# Replacements in a nanobody designed against an adenylyltransferase

The target was a probable nicotinate-nucleotide adenylyltransferase from Porphyromonadaceae.

Target sequence: MKTLPREVCLYFGSFNPLHRAHQSLIRYALESLPCQEVWLVLSPVNPLKSPSSQLPFAWRADYIRTAIADDPRVKLVTLEDILPSPHYTVHTLRALRLLHPDCHFSLFIGSDNLQLLDRWYDYERLLATTPLHVYPRPGYDIHPEDLSRLGGEIHLHPEAPEMLLSATELREAALSGLDRRAETAVPSLWEELRAQLIQLDLRNKN

Starting nanobody, numbered sequentially rather than by an antibody scheme: QVQLQESGGGLVQAGGSLRLSCAASGSTKGLEIAGWYRQAPGKQREFVAISIGGEQNGAGSVKGRFTISRDNAKNTVYLQMNSLEPEDTAVYYCNVFQDFILYWGQGTQVTVSA

Backbone model:
């Protein structure tokens, strides 16, 4: 007897922090993509970026857990924190498939990532094994001829919400005391977000 | 729930070898993602080695000297440590990633004398 696999959409990101535009995209994926679940795959601290611009991994993970607590269709994956660097998506997918053999995974990525996909480590295997769903990013238009070069199963979603909100702008607002908590995923944690950013800023000035 | 118990630590002279064991109990699911970290006094916990479906990867500092393996019949992960150096002195912790949770053992002390 065959059982149907669970269809899971993977949404990779720094979520630094998770905000309303991310939540709109998660909702879009749950309602419009052929998946029952969305798994947020949290990226570790990027050593090539400024330490003051990256909230601690554990803090971002707890923040996301709070934001998604009421929706069992959304899960947080912290696996990349223990995977060896550098973190390549094909390696994370291999690990997830080992852990969840009953799941079929697709990726939900921005058009900015699609434009650079042929620079990703082992992107040909990624495309051969994994459907991609692409949401628009301002300034990164996708044309059909771009898809023909890549191959694979790629679905464009021009109707998906655009990522118009910036985690960087929210972090800058929080640090400077401009209250933009309503645009974050967990407004009630705005003061904790400020406290984290102030501590990071103090460490970098000293 | 998964419980992890390390064993096999101890005192060894430089150049020697030890094999650490990490026995898993509870609701284990084949130990597909398991690894070893270590923490020396006054230092942060650092990556040592990981097994991903049996495929090994190790930190550069232990490259060629340490080997991770698993025995699913015994629900156990091993760390074979060869050519030990005093700098390898630390508490060694195993971990298992399963069901969206990272489980840690209590640690076992390894001390390498000059």
């Amino acid at each position: 007897m065959k059982t149907l696999p669970r269809e899971v959409c993977l949404y990779f990101g720094s979520f630094n922090p998770l905000h309303r535009a991310h939540q709109s995209l998660i909702r879009y994926a749950l309602e419009s993509l052929p998946c029952q679940e969305v798994w947020l795959v949290l990226s570790p601290v990027n050593p090539l970026k400024s330490p003051s611009s990256q909230l601690p991994f554990a803090w971002r993970a707890d923040y996301i857990r709070t934001a998604i607590a009421d929706d069992p269709r959304v899960k947080l994956v912290t696996l990349e924190d223990i995977l060896p660097s550098p973190h390549y998506t094909v390696h994370t997918l291999r690990a997830l498939r080992l852990l969840h053999p009953d799941c079929h995974f697709s990726l939900f990525i921005g058009s900015d990532n699609l434009q650079l996909l042929d620079r990703w480590y082992d992107y040909e295997r990624l495309l051969a094994t994994t459907p991609l769903h692409v949401y628009p990013r301002p300034g990164y238009d996708i044309h059909p001829e771009d898809l023909s070069r890549l191959g694979g199963e790629i679905h464009l979603h021009p109707e998906a919400p655009e990522m118009l909100l910036s985690a960087t702008e929210l972090r800058e607002a929080a640090l400077s005391g401009l209250d933009r908590r309503a645009e974050t995923a967990v407004p009630s944690l705005w003061e904790e977000l400020r406290a984290q950013l102030i501590q990071l800023d103090l460490r970098n000035k000293n | 729930q998964v419980q992890l118990q390390e064993s096999g630590g101890g005192l060894v002279q430089a150049g020697g070898s030890l094999r650490l064991s990490c026995a898993a109990s509870g609701s284990t699911k084949g130990l597909e993602i398991a690894g070893w970290y270590r923490q020396a006094p006054g230092k942060q916990r650092e990556f040592v080695a990981i097994s991903i479906g049996g495929e090994q990867n190790g930190a550069g500092s232990v490259k060629g000297r340490f080997t991770i393996s698993r025995d699913n019949a015994k629900n156990t992960v091993y760390l074979q440590m060869n050519s030990l150096e005093p700098e390898d002195t630390a508490v060694y912790y195993c971990n298992v990633f399963q069901d969206f949770i990272l489980y840690w053992g209590q640690g076992t002390q390894v001390t390498v004398s000059a």

Every structure and effect described here was computationally predicted, not measured.

## 1. G53V/F97L

G53V/F97L underperformed the starting template by a wide margin in silico. In the binder, CDR2 Gly53 had only grazed target Leu98, whereas CDR3 Phe97 had rested against Thr78, Leu79, Ile82 and Leu99, a largely hydrophobic patch. The variant could not be placed reliably, leaving the cause unresolved.

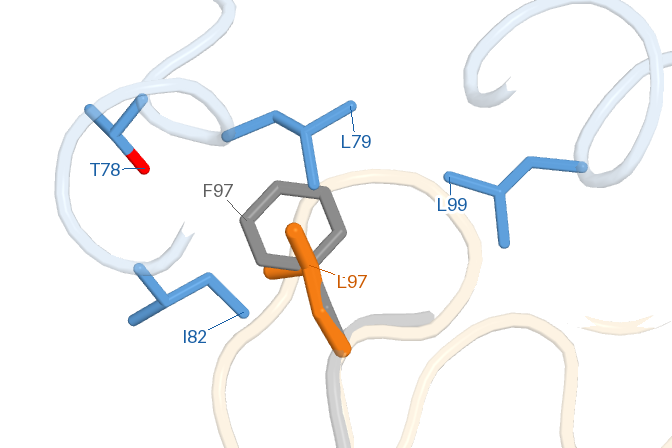
F97L is overlaid on the template's pose beside target Thr78, Leu79, Ile82 and Leu99, with the old side chain gray, the new one orange and the target blue. Each close-up shows one of several predicted models, with close polar atoms joined by dashes; the description keeps to bonds found in a majority of the models.

## 2. N57P/F100D/L102I

In silico, N57P/F100D/L102I greatly underperformed the template. Binder Phe100, in CDR3, had lain against target Trp39, Lys75, Val77 and His100. Aspartate traded that packing for hydrogen bonds to target Thr78, probably a poor exchange. In CDR2, Pro57 lost asparagine's contact with target Pro84, while CDR3 Ile102 preserved leucine's contact with target Ile82.

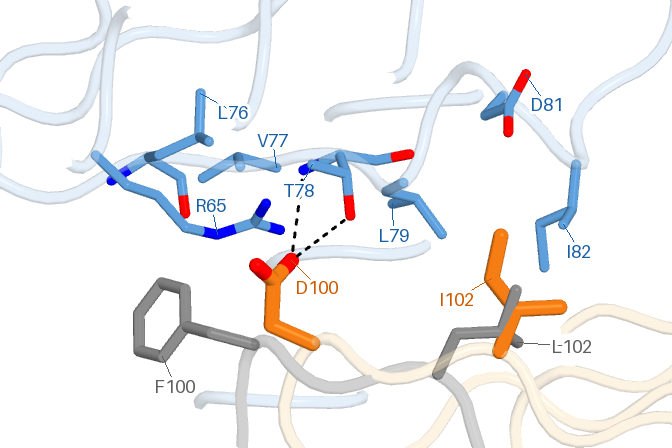
F100D and L102I are shown with target Val77, Thr78 and Ile82.

## 3. I52Q/F97R

The I52Q/F97R variant underperformed severely in silico. Binder Ile52, in CDR2, had touched target Ala95 and hydrogen-bonded through its backbone to Arg94. No dependable arrangement emerged for the variant, although arginine's charge plausibly suited the hydrophobic surroundings of binder position 97 poorly.

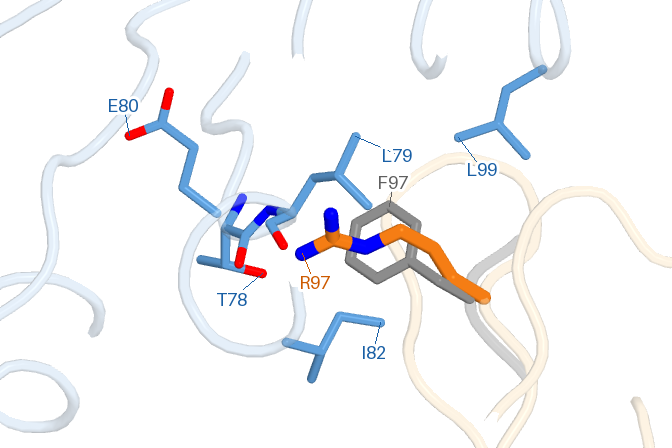
F97R is superimposed on the template's pose near target Leu79, Ile82 and Leu99.

## 4. E32M/E55Y/F97W

Combining E32M/E55Y/F97W led to marked underperformance in silico. CDR1 Met32, like the glutamate before it, only skimmed target Leu98 and Leu99. CDR2 Tyr55 forfeited a salt bridge to target Arg94. Binder Trp97 hydrogen-bonded to target Thr78 and still met Leu79 and Leu99, but no longer Ile82. Neighboring contacts also shifted, suggesting that the larger ring or the missing charge pair had reseated the loops.

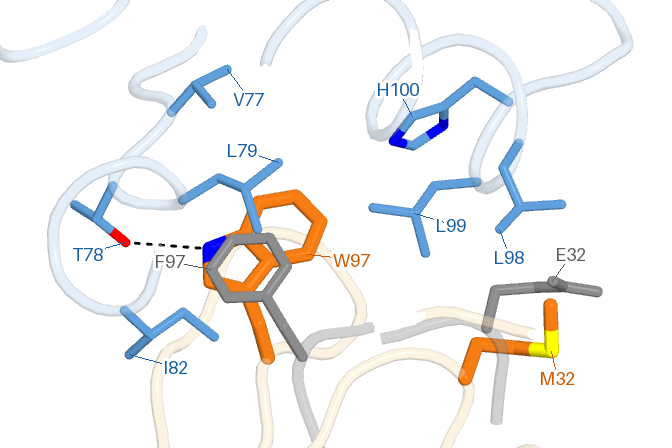
F97W and E32M appear with target Thr78, Leu79, Leu98 and Leu99.

## 5. I52K/F100W

With I52K/F100W, the nanobody heavily underperformed the template in silico. The replacements put a charge where isoleucine had met target Ala95 and enlarged the ring that had faced target Trp39 and Val77. Either might have interfered, but the modelled complex was too uncertain to tell.

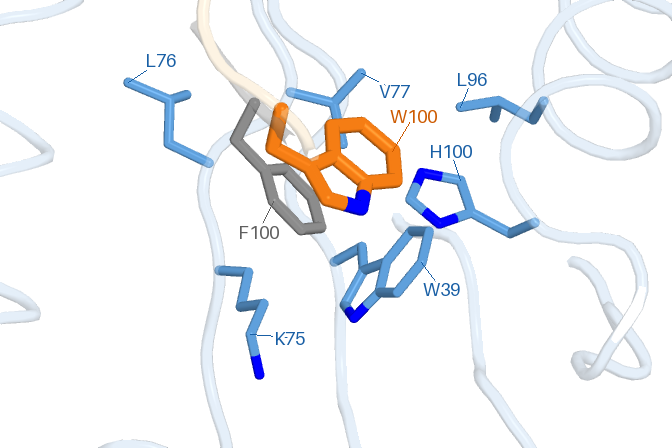
F100W is laid onto the template's pose beside target Trp39, Lys75, Val77 and His100.

## 6. I101Q/L102S

The CDR3 pair I101Q/L102S outperformed the template by a wide margin in silico. Binder Ile101 had lacked a consistent partner, whereas glutamine hydrogen-bonded to target Arg65. Binder Leu102 had simply leaned on target Ile82; serine formed hydrogen bonds with target Thr78 and Asp81, including one from its backbone to Thr78.

Elsewhere, framework Tyr37 gained a hydrogen bond to the backbone of target Leu83, although CDR2 Ile50 lost some packing. Polar side chains apparently suited this polar edge of the site better than hydrocarbons did. Both replacements passed into the new template.

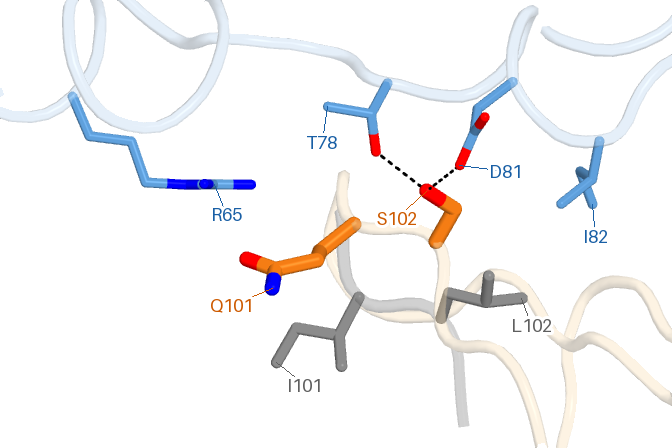
I101Q and L102S are shown with target Arg65, Thr78, Asp81 and Ile82.

## 7. E32D/F97Y/S102R

Against the new template, E32D/F97Y/S102R underperformed sharply in silico. Binder Arg102 made a salt bridge to target Asp81 but gave up serine's hydrogen bonds to Thr78. Framework Trp104 lost its hold on target Asp81, and binder Phe100 lost its backbone bond to target Thr78. Binder Asp32 drew back from target Leu99, while Tyr97 retained most of phenylalanine's contacts. The long arginine may have disrupted a network that accommodated serine.

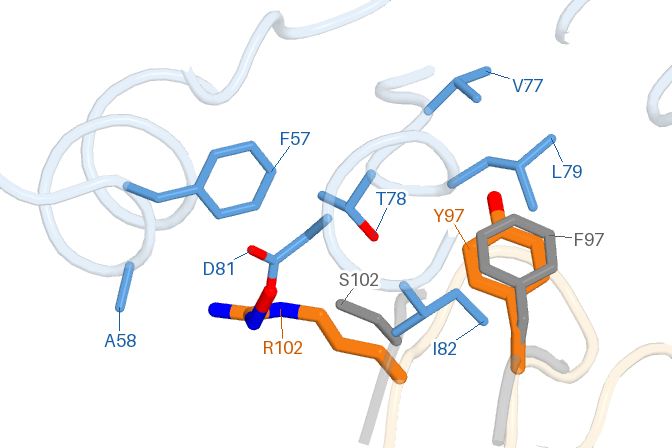
F97Y and S102R appear beside target Phe57, Thr78, Asp81 and Ile82.

## 8. F97D/S102N

F97D/S102N substantially underperformed in silico. Aspartate replaced the ring covering target Leu79, Ile82 and Leu99, and asparagine enlarged the side chain facing target Thr78 and Asp81. Burying a carboxylate would probably be costly, but no trustworthy placement was available to show the new contacts.

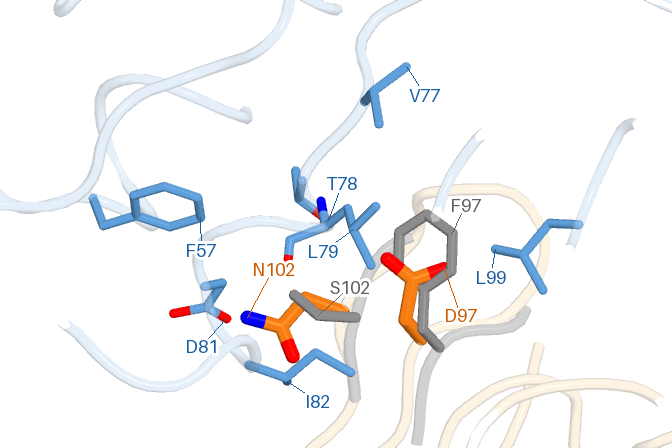
F97D and S102N are overlaid on the template's pose near target Thr78, Leu79, Asp81 and Ile82.

## 9. E32P/I52F/F97L

The E32P/I52F/F97L variant underperformed the template greatly in silico. Binder Pro32 added packing against target Leu98, and binder Phe52 against target Arg94. However, binder Leu97 no longer reached target Val77 or Thr78, and the bonds from binder Tyr37 and Phe100 to the target backbone disappeared. The added contacts seemingly could not offset these losses.

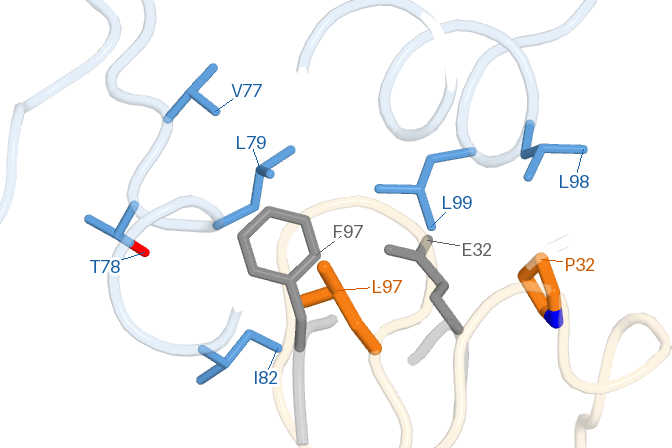
F97L and E32P are shown with target Leu79, Ile82, Leu98 and Leu99.

## 10. E32K/I33L/F100L

In silico, E32K/I33L/F100L outperformed the template. In CDR1, Lys32 touched target Leu99 more lightly than glutamate had, and Leu33 kept isoleucine's contacts with target Ile82 and Leu99. Binder Leu100 retained phenylalanine's partners and its backbone bond, so an aromatic ring appeared unnecessary there.

The gains lay elsewhere: binder Ile52 reached target Leu99, Gln101 bonded to the backbone of target Leu76, and Ser102 met target Ile82. This suggested a closer overall fit, attributable to no single replacement. All three were carried forward.

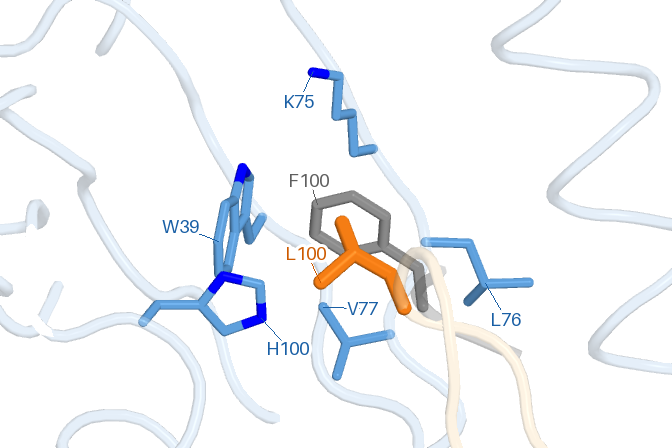
F100L appears with target Trp39, Lys75, Val77 and His100.

## 11. F97Y/Q101E

F97Y/Q101E roughly matched the template in silico and was not adopted. Binder Tyr97 exchanged contacts with target Val77 and Ile82 for packing and a hydrogen bond with His100. Binder Glu101 formed a salt bridge with target Arg65 in place of glutamine's hydrogen bonds to Arg65 and Leu76. Gains and losses may have cancelled.

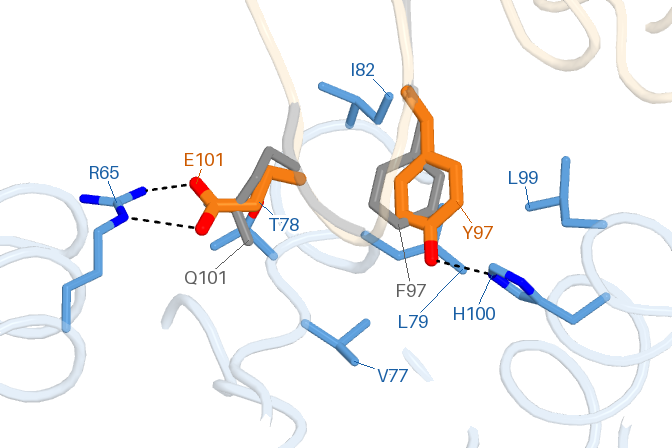
F97Y and Q101E are shown near target Arg65, Leu79, Leu99 and His100.

## 12. V96A/F97V/L100Q

The CDR3 replacements V96A/F97V/L100Q underperformed in silico. Binder position 96 remained marginal to target Ile82. Val97 lost phenylalanine's contact with target Val77, and Gln100 lost leucine's with target His100. Binder Ser102 also parted from target Asp81, consistent with a loop that fitted less snugly.

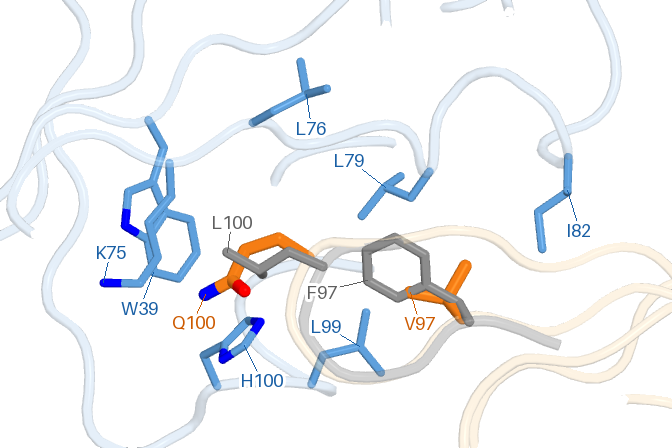
L100Q and F97V appear beside target Trp39, Leu79, Ile82 and His100.

## 13. E55L/F97M/L100M

With E55L/F97M/L100M, the nanobody underperformed the template in silico. Binder Met100 preserved leucine's contacts, but Leu55 could not sustain the salt bridge to target Arg94, and Met97 no longer reached target Val77 or Leu99. The lost charge pair and the lost ring were both plausible causes.

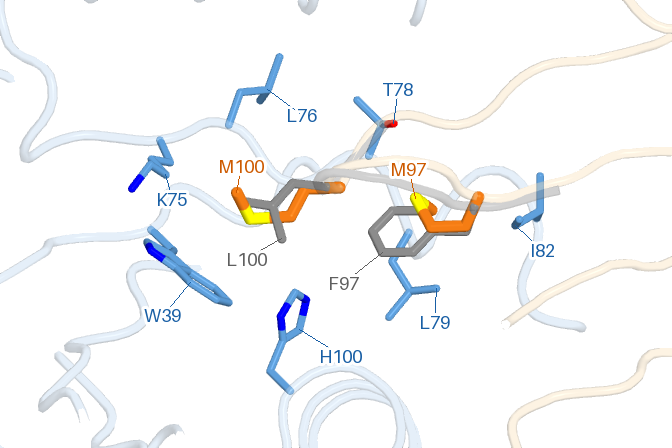
L100M and F97M are shown with target Trp39, Lys75, Leu79 and Ile82.

## 14. N95S/F97N/L100G

N95S/F97N/L100G, all in CDR3, underperformed severely in silico. Binder Ser95 still met target Ile82, but Asn97 retained only target Leu79 among phenylalanine's partners. Binder Gly100 kept the backbone bond to target Thr78 while surrendering all side-chain packing. That bond apparently could not compensate for so much missing hydrophobic surface.

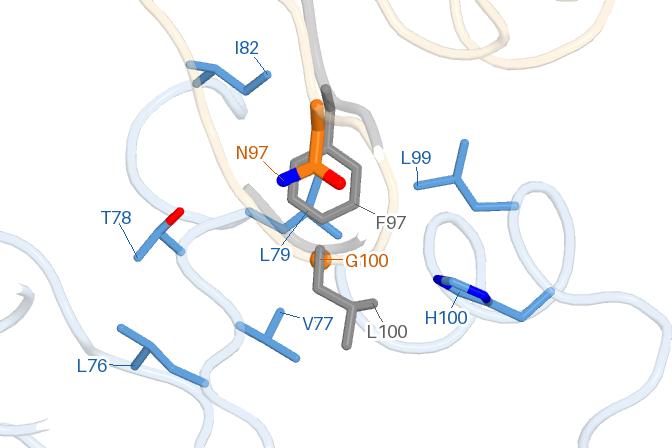
L100G and F97N appear with target Val77, Thr78, Leu79 and His100.

## 15. K32Q/L33K

The CDR1 pair K32Q/L33K markedly underperformed in silico. Binder Gln32 lost an already faint contact with target Leu99. Binder Lys33 still lay against that leucine but left target Ile82, and binder Ile52 separated from target Leu98. A charge between hydrophobic target residues was the likelier problem.

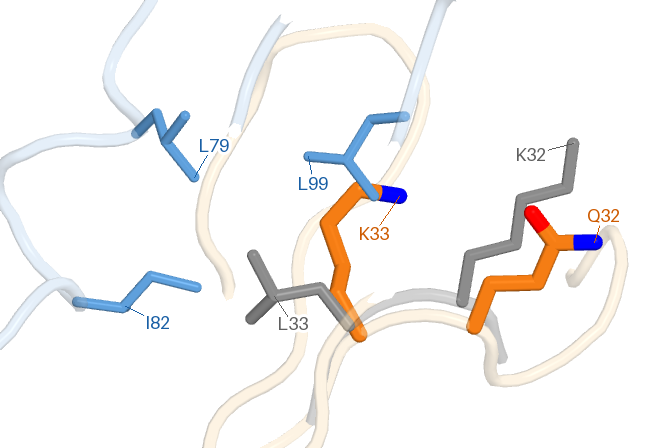
L33K and K32Q are shown beside target Leu79, Ile82 and Leu99.

## What the target wants from a binder

The best design was variant 10, carrying E32K/I33L/F100L/I101Q/L102S. It far outperformed the starting nanobody in silico, and its interface was predicted with confidence.

Final sequence: QVQLQESGGGLVQAGGSLRLSCAASGSTKGLKLAGWYRQAPGKQREFVAISIGGEQNGAGSVKGRFTISRDNAKNTVYLQMNSLEPEDTAVYYCNVFQDLQSYWGQGTQVTVSA

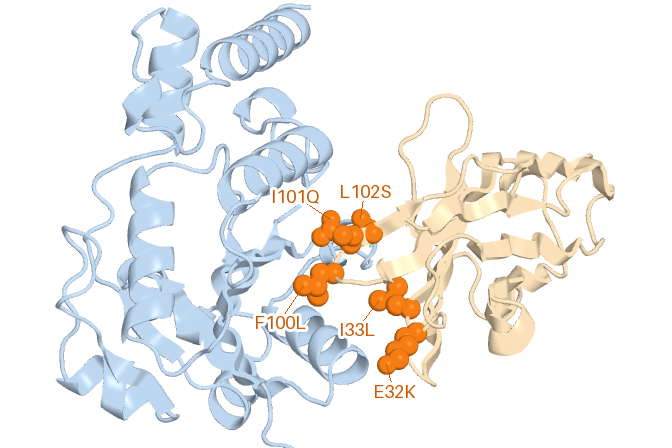
The final complex shows the target in pale blue and the binder in pale orange, with side chains that differ from the start as orange spheres.

Because replacements came in groups, individual preferences remained inferences. The predictions favored a hydrophobic center, with binder Leu33, Ile52 and Phe97 together covering target helix residues Leu79, Ile82, Ala95, Leu98 and Leu99. Tyrosine at 97 was tolerated in one combination. Binder position 100 suited a hydrophobic side chain such as leucine against target strand residues Trp39, Lys75 and Val77, with its backbone bonded to Thr78.

Around this center, the predictions favored polar binder residues: Gln101, or perhaps glutamate, facing target Arg65; a small Ser102 bonding to target Thr78 and Asp81; and Glu55 pairing with target Arg94. Framework Tyr37 and Trp104 supplied further hydrogen bonds and packing.

They disfavored combinations that put a charge at binder position 33, 52 or 97, removed the ring at 97, made 100 polar or glycine, enlarged Ser102, or sacrificed the Glu55 salt bridge.